The target was an antitoxin from Bacteroidota: MAKIKTLKSEAQDYFDTSMSNMSTSDRVKASREGKRLILAINEFFKETNEASLMDLMKEITVKKKKIEVRLKGRR

The starting antibody Fv, with VH and VL each numbered sequentially: VH: EVQLVESGGGLVQPGGSLRLSCAASGFTFDDYSMNWVRQAPGKGLEWVSWISSDGSSTYYADSVKGRFTISRDNAKNSLSLQMNSLRDEDTAVYYCARLTYFGDVWSMDVWGQGTTVTVSS VL: DIQMTQSPSSVSASVGDRVTITCRASQGINDNLAWYQQKPGKAPKFLIYAASNLQSGVPSRFSGSGSGTDFTLTISSLQPEDFATYYCLQSYNAPRTFGGGTKVEIK

Modelled complex:
């Protein structure tokens, strides 16, 4: 099991990821990483109902959407 | 350099409305969720509302739910609080605050100077 | 809602004194606790995140401890600029809730 502390650290790294000079392959990987984080964090949210984890998943989703829009062009 | 500046406070009668604004500068506004927090005269801090970084999700304290609406315009780097059906107990200094994820927790790391709302009949 | 009970409501102290302020949460919040300092007429200043980590630029005389329900802010040697009101904040669950505040005053 991934520990929630590890997932929180990975979420921080995801937020800190620069979107400048990302290749299409980089963007696809980042989109998949965002999905992985959301699903893993959600397993802890289901057990705890910790609203801070819901907020975390929401903001990861926002960044993931920004990365995905750049796959398709300007937002 | 990172700055938040509130405006729009004033004197209003009970049942009236006000719209508060918060202007952001010195950071990428649409990367951050935002809060409103208020402080009644001589009292402690009370969280009022939150909005996600893209504006798609909102949350309100029970005391203001149905009367206050938080919104943001990311193109203009502005946060707003529409306050309707104002009551005497809404009298407070209203702060906007940036929410950041740092050190595995959410924190309100940057605050504006506040704007004063007085609801008096 | 998670209630934050902060004590004492005020403390009179002299420069150089050790000051201890406590917050108790009505349920476990892990380390989702921040401390803020507020001076009259000013916005709150961010001091401590995750119960025990000092924000950049905060003097080392400030320290935080605790997890779960019981949390402490300590000022090891009070300085003139530390006379202020201190608040804890939980960000574990919405609504986010503050403690009632502790005013640190000159004796």
């Amino acid at each position: 099991m991934a520990k929630i502390k590890t997932l929180k650290s990975e979420a921080q790294d995801y937020f800190d990821t620069s979107m400048s000079n990302m290749s299409t392959s980089d963007r696809v990987k980042a989109s998949r990483e965002g999905k992985r984080l959301i699903l893993a964090i959600n397993e802890f949210f289901k057990e705890t109902n910790e609203a801070s984890l819901m907020d975390l998943m929401k903001e990861i989703t926002v960044k993931k959407k920004k990365i995905e829009v750049r796959l398709k062009g300007r937002r | 350099e990172v700055q938040l500046v509130e405006s729009g406070g004033g004197l209003v009668q009970p049942g009236g409305s006000l719209r508060l604004s918060c202007a952001a500068s010195g950071f990428t506004f649409d990367d951050y969720s935002m809060n409103w927090v208020r402080q009644a005269p001589g009292k402690g801090l009370e969280w009022v509302s939150w909005i996600s970084s893209d504006g798609s999700s909102t949350y309100y304290a029970d005391s203001v739910k149905g009367r206050f609406t938080i919104s943001r315009d990311n193109a203009k780097n502005s946060l707003s609080l529409q306050m309707n059906s104002l009551r005497d107990e809404d009298t407070a200094v209203y702060y906007c605050a940036r929410l950041t994820y740092f050190g595995d927790v959410w924190s309100m790391d940057v605050w504006g100077q506040g704007t004063t709302v007085t609801v008096s009949s | 809602d998670i209630q934050m009970t902060q004590s004492p409501s005020s403390v009179s102290a002299s420069v150089g004194d050790r000051v201890t302020i406590t917050c108790r949460a009505s349920q476990g919040i892990n380390d989702n606790l921040a401390w803020y300092q507020q001076k009259p007429g000013k916005a709150p200043k961010f001091l401590i995140y995750a119960a025990s980590n000092l924000q950049s630029g905060v003097p080392s005389r400030f320290s935080g401890s605790g997890s779960g329900t019981d949390f402490t802010l300590t000022i090891s040697s009070l300085q003139p600029e530390d006379f202020a009101t201190y608040y804890c904040l939980q960000s574990y669950n919405a609504p986010r809730t503050f403690g009632g505040g502790t005013k640190v005053e000159i004796k």

All structures and outcomes here were computed predictions, and no binding was measured.

## VH S53->P

VH S53, in CDR-H2, hydrogen-bonded to target E59 through both its backbone and its side chain. In this binder, S53->P reduced predicted binding. No reliable pose emerged, but proline has neither a hydroxyl nor a backbone NH, so it probably could not hold E59 as serine had.

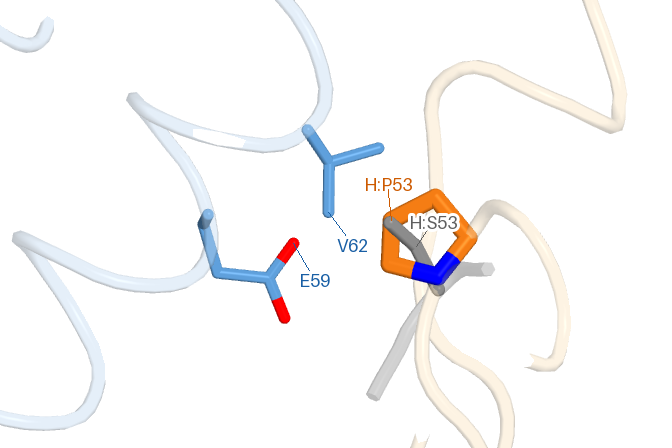
VH S53->P near target E59 and V62, with the old side chain gray, the new one orange and target residues blue. Throughout, dashed lines are the polar contacts of just the one model drawn; a bond that most other predictions lack is treated as absent in the text.

## VH Y101->H

VH Y101, in CDR-H3, lay against target K8, Q12, F15 and L56. Y101->H seemed to hurt modelled binding badly. The variant could not be placed with confidence, so the contacts offered no explanation.

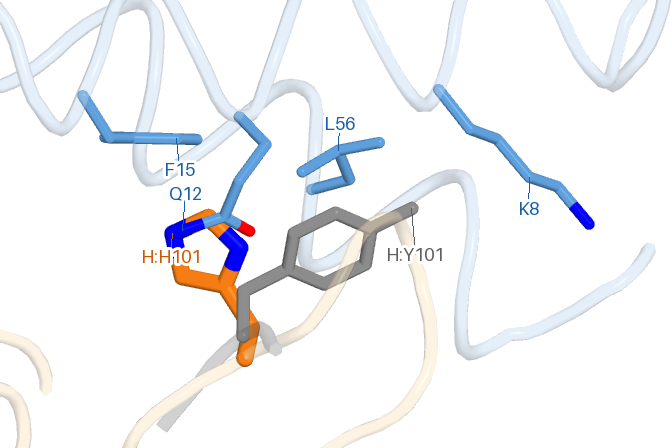
VH Y101->H beside target K8, Q12, F15 and L56.

## VH Y101->N

VH Y101->N offered a small amide to the same patch of target K8, Q12, F15 and L56. Predicted binding by this variant trailed far behind that of the working design, still the starting Fv. The pose was again uncertain. Asparagine and histidine carry polar atoms at similar distances from the backbone, which may have been an awkward reach here.

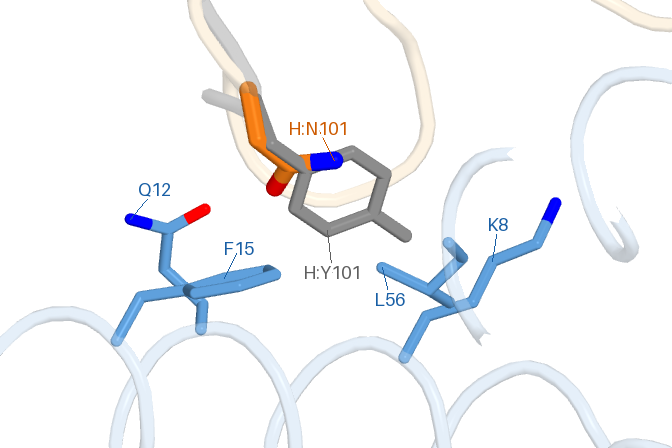
VH Y101->N with target K8, Q12, F15 and L56.

## VH S33->K

VH S33, in CDR-H1, only grazed target E59. S33->K was worth a look because it severely impaired predicted binding despite offering the glutamate an opposite charge. No dependable structure resulted, though lysine may simply have been too long for the space.

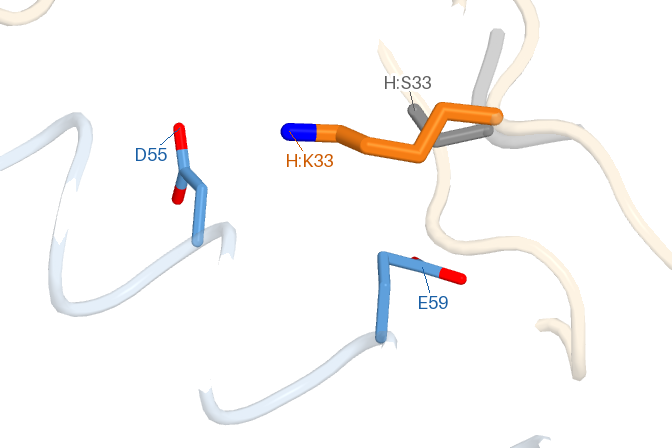
VH S33->K near target D55 and E59.

## VL N32->S

VL N32, in CDR-L1, brushed target E50 and S52. The N32->S variant was expected to bind about as tightly as the working design, and was not kept. Serine made no consistent contact with the target, suggesting that the asparagine had contributed little.

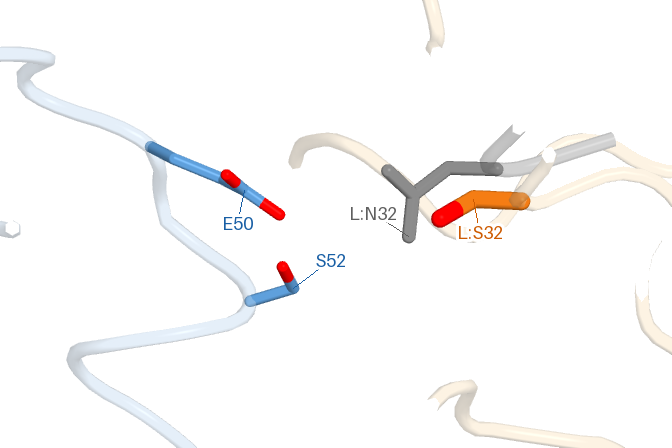
VL N32->S near target E50 and S52.

## VH D54->S

VH D54, in CDR-H2, rested against target V62. Here, D54->S reduced computed binding. The pose was unresolved, but serine may have lacked the reach or the negative charge that suited this spot.

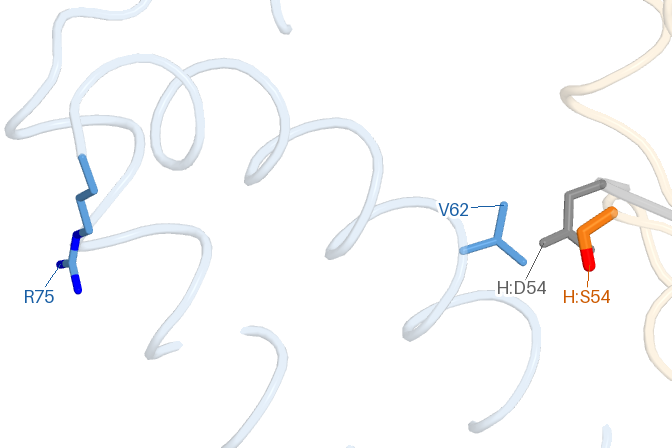
VH D54->S with target V62 and R75.

## VH S57->R

VH S57, also in CDR-H2, lightly touched target K58. S57->R appeared to hurt binding in the prediction. Its new contacts could not be trusted, although a bulky, positive side chain beside a lysine could plausibly have caused crowding or repulsion.

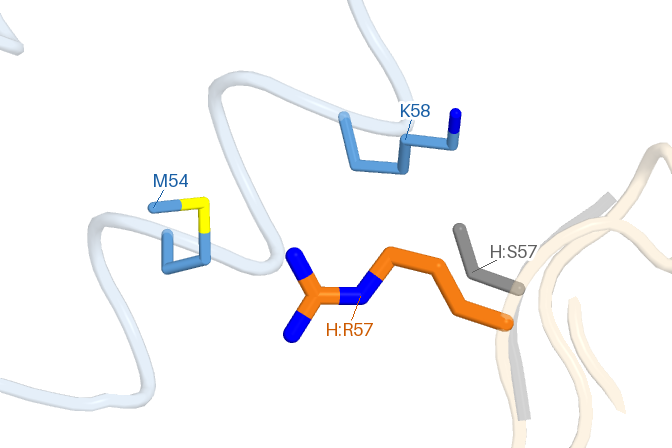
VH S57->R near target M54 and K58.

## VH D104->G

VH D104, in CDR-H3, leaned on target K8 without forming a salt bridge. Predicted binding by the D104->G variant far surpassed that of the starting Fv, and it became the working design.

The glycine backbone hydrogen-bonded to target K8, and VH W50 settled against target D55. Removing the side chain probably let the loop approach more closely or adopt a shape that glycine allows. A nearby opposite charge had apparently not been enough to make aspartate useful.

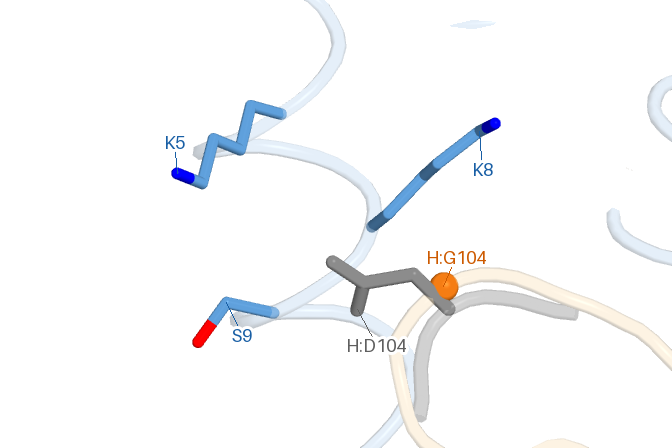
VH D104->G near target K5, K8 and S9.

## VL R96->P

VL R96, in CDR-L3, formed a salt bridge with target D55. R96->P deserved attention because it impaired modelled binding. Proline found no stable contact, and three VH interactions also vanished: W50 against target D55, S57 against target K58, and the hydrogen bond from Y59 to target D55. The salt bridge likely helped to seat the neighbouring CDR-H2 as well.

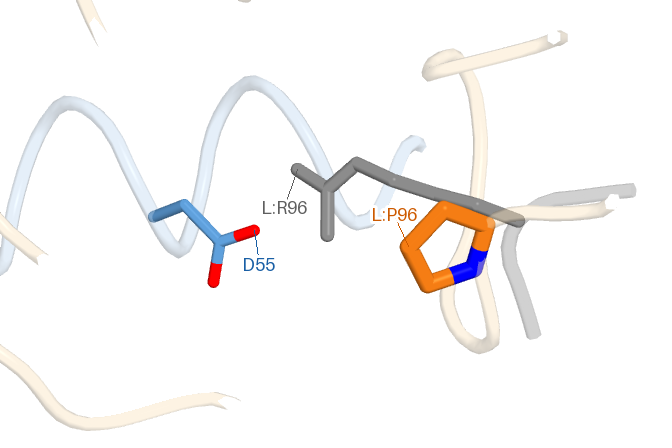
VL R96->P beside target D55.

## VH D54->F

VH D54->F put an aromatic ring where aspartate had touched target V62. This variant was expected to bind far more weakly than the working design.

Phenylalanine still met V62, and VL N30 gained a hydrogen bond to target E50. However, VH W50, S57 and Y101 lost their packing against target D55, K58 and Q12, respectively. The ring may have shifted the whole binder. Since serine also fared worse, aspartate's size and charge together seemed to matter more than hydrophobicity.

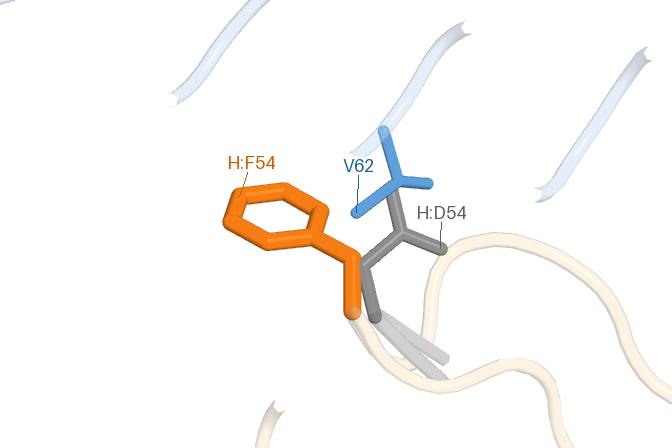
VH D54->F beside target V62.

## VH W106->N

VH W106, in CDR-H3, nestled among target F15, S52, D55, L56 and E59, and hydrogen-bonded to the backbone of target S52. In this binder, W106->N sharply reduced predicted binding. No convincing pose remained. Asparagine can donate a hydrogen bond, but it presumably could not replace the broad surface of the indole ring.

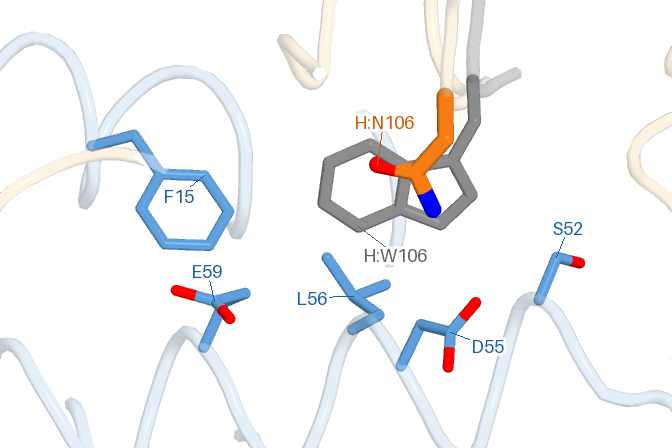
VH W106->N among target F15, S52, D55, L56 and E59.

## VL A94->Y

VL A94, in CDR-L3, made only glancing contact with target A51. A94->Y seemed to help computed binding greatly, and it joined VH D104->G in the working design.

Tyrosine lay against target A51 and D55 and hydrogen-bonded to D55, while VH Y59 gave up its own bond to that residue. The ring probably filled unused space, with its hydroxyl supplying a partner for the carboxylate it covered.

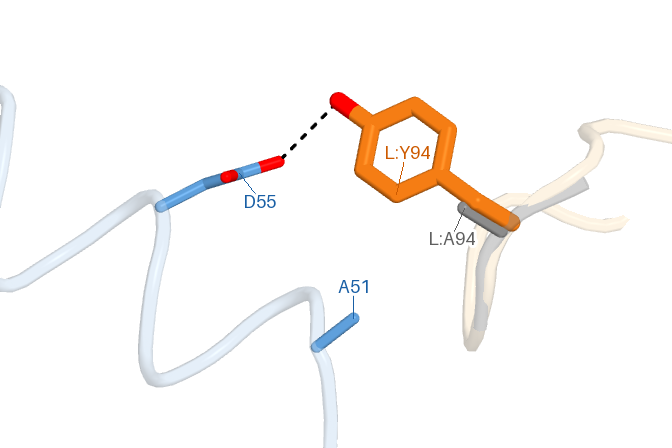
VL A94->Y beside target A51 and D55.

## VL N93->L

The neighbouring VL N93 hydrogen-bonded to the backbone of target A51. Predicted binding by the N93->L variant trailed that of the working design.

Leucine only skimmed target N49, E50 and A51. At target Q12, packing by VH Y101 and F102 and a backbone hydrogen bond from VH G103 disappeared. New hydrogen bonds, from VH Y59 to target K58 and from the VH Y101 backbone to Q12, did not compensate. The likeliest cost was that leucine's side chain could not bond to the target backbone.

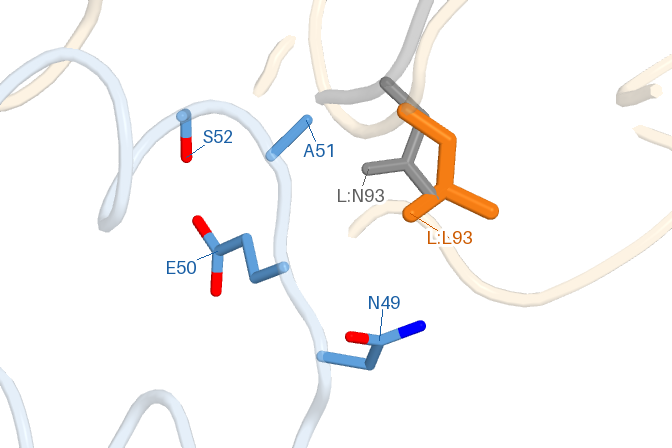
VL N93->L near target N49, E50, A51 and S52.

## VH S52->L

VH S52, in CDR-H2, scarcely reached target E59. S52->L was worth a look because it improved predicted binding, and it was carried into the working design.

Leucine fitted against target K58, E59 and V62. Hydrogen bonds appeared from VH S33 to target E59, VH Y59 to target K58, and the VH Y101 backbone to target Q12, while Q12 lost its packing with VH F102 and its bond to the VH G103 backbone. The gain probably came from covering the valine and the hydrocarbon stems of two charged residues while leaving their tips free for polar partners.

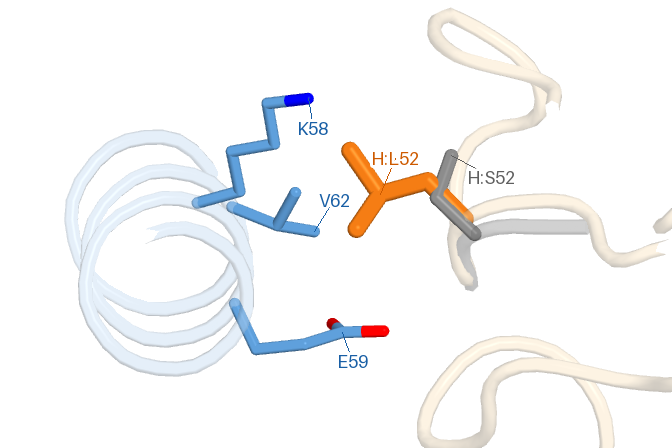
VH S52->L beside target K58, E59 and V62.

## VH F102->N

VH F102, in CDR-H3, hydrogen-bonded to target Q12 through its backbone. The F102->N variant was expected to bind about as tightly as the working design, which stayed unchanged. Asparagine only brushed Q12, suggesting that neither the ring nor that bond was essential.

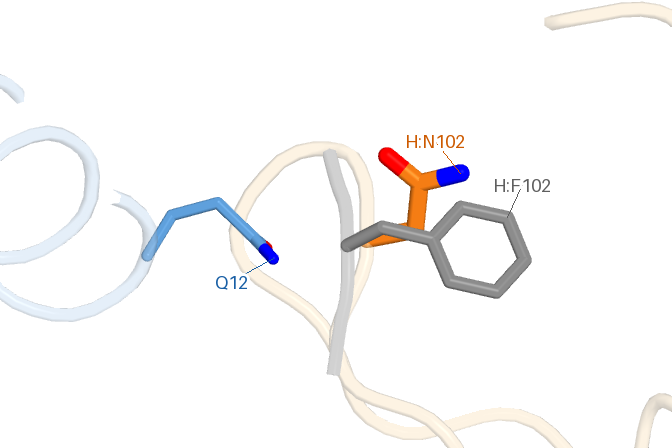
VH F102->N near target Q12.

## VH Y101->T

VH Y101 now rested on target K8, F15 and L56, with a backbone hydrogen bond to target Q12. In this binder, Y101->T left predicted binding about the same, and tyrosine was retained.

Threonine bonded to Q12 through both backbone and side chain, and the backbones of VH G103 and G104 joined it. VH G104 lost its bond to target K8, and VH W106 its contact with target F15. The new hydrogen bonds may have offset the lost packing, so a ring was not required here. Histidine and asparagine had been tried in the starting Fv, so the contrast could reflect either the side chain or the changed surroundings.

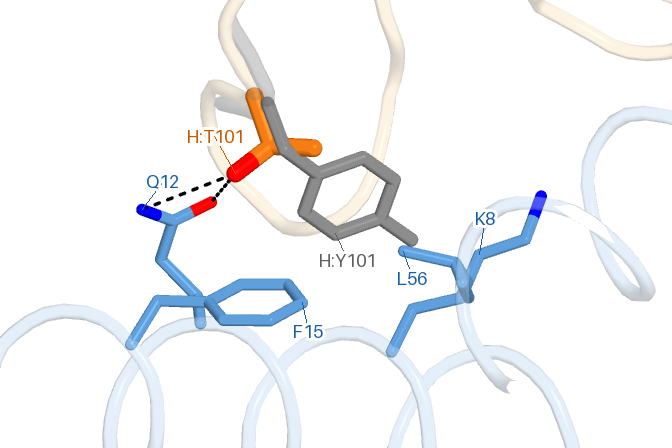
VH Y101->T with target K8, Q12, F15 and L56.

## VH L52->H

VH L52 lay across target K58, E59 and V62. L52->H seemed to hurt modelled binding severely.

Histidine still touched K58 and E59 and added a hydrogen bond to E59, but it no longer covered V62. VH S33 lost its bond to target E59, and target K58 lost both its packing with VH S57 and its bond with VH Y59. The polar ring apparently disrupted more than its own hydrogen bond could repay.

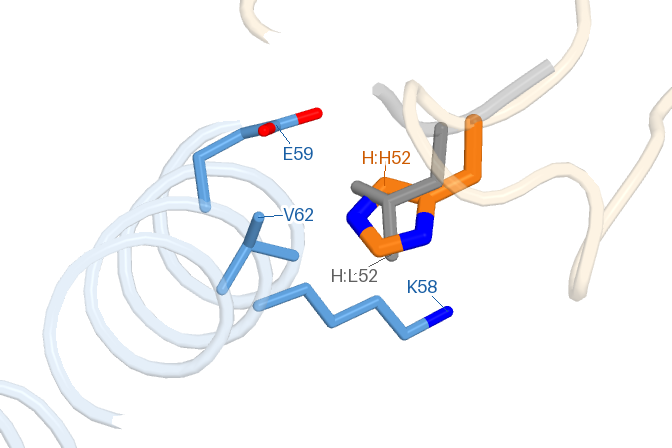
VH L52->H beside target K58, E59 and V62.

## The final design and the target's preferences

The best design was VH S52->L + VH D104->G + VL A94->Y. It had a confidently modelled interface and was predicted to bind far better than the starting Fv.

Its sequence: VH: EVQLVESGGGLVQPGGSLRLSCAASGFTFDDYSMNWVRQAPGKGLEWVSWILSDGSSTYYADSVKGRFTISRDNAKNSLSLQMNSLRDEDTAVYYCARLTYFGGVWSMDVWGQGTTVTVSS VL: DIQMTQSPSSVSASVGDRVTITCRASQGINDNLAWYQQKPGKAPKFLIYAASNLQSGVPSRFSGSGSGTDFTLTISSLQPEDFATYYCLQSYNYPRTFGGGTKVEIK

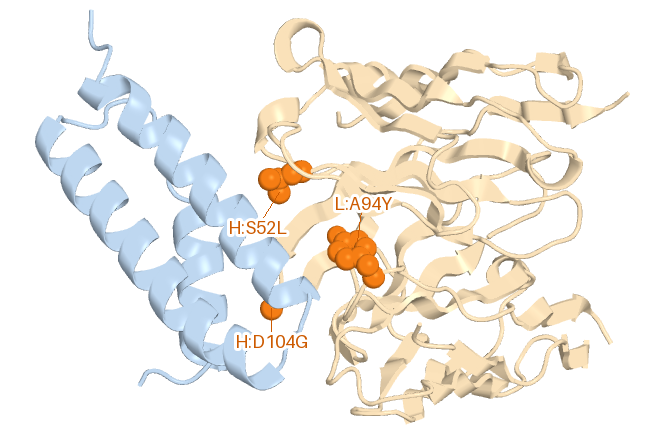
The final complex, with the target pale blue, the binder pale orange and side chains that differ from the start as orange spheres.

The predictions favored an interface built around VH W106, whose large ring spanned target F15 and the helical face from S52 to E59. Along that helix, target D55 was best served by the positive charge of VL R96 and the ring and hydroxyl of VL Y94. Target K58, E59 and V62 suited an aliphatic leucine at VH 52, surrounded by small hydrogen-bonding serines at VH 33, 53 and 57 and an aspartate at VH 54. At one end, VL N93 supplied an amide for the target backbone. At the other, VH D30 and D31 formed salt bridges with target K66, though neither was varied.

Near target K8 and Q12, the predictions favored backbone hydrogen bonds from CDR-H3, with glycine at VH 104. In the final design VH 101 accepted tyrosine or threonine, and VH 102 did not need its ring.

The changes to avoid, by these predictions, were prolines in place of polar contacts, long positive side chains at VH 33 or 57, serine or phenylalanine at VH 54, histidine at VH 52, leucine at VL 93, a small amide at VH 106 and, at least in the starting Fv, histidine or asparagine at VH 101.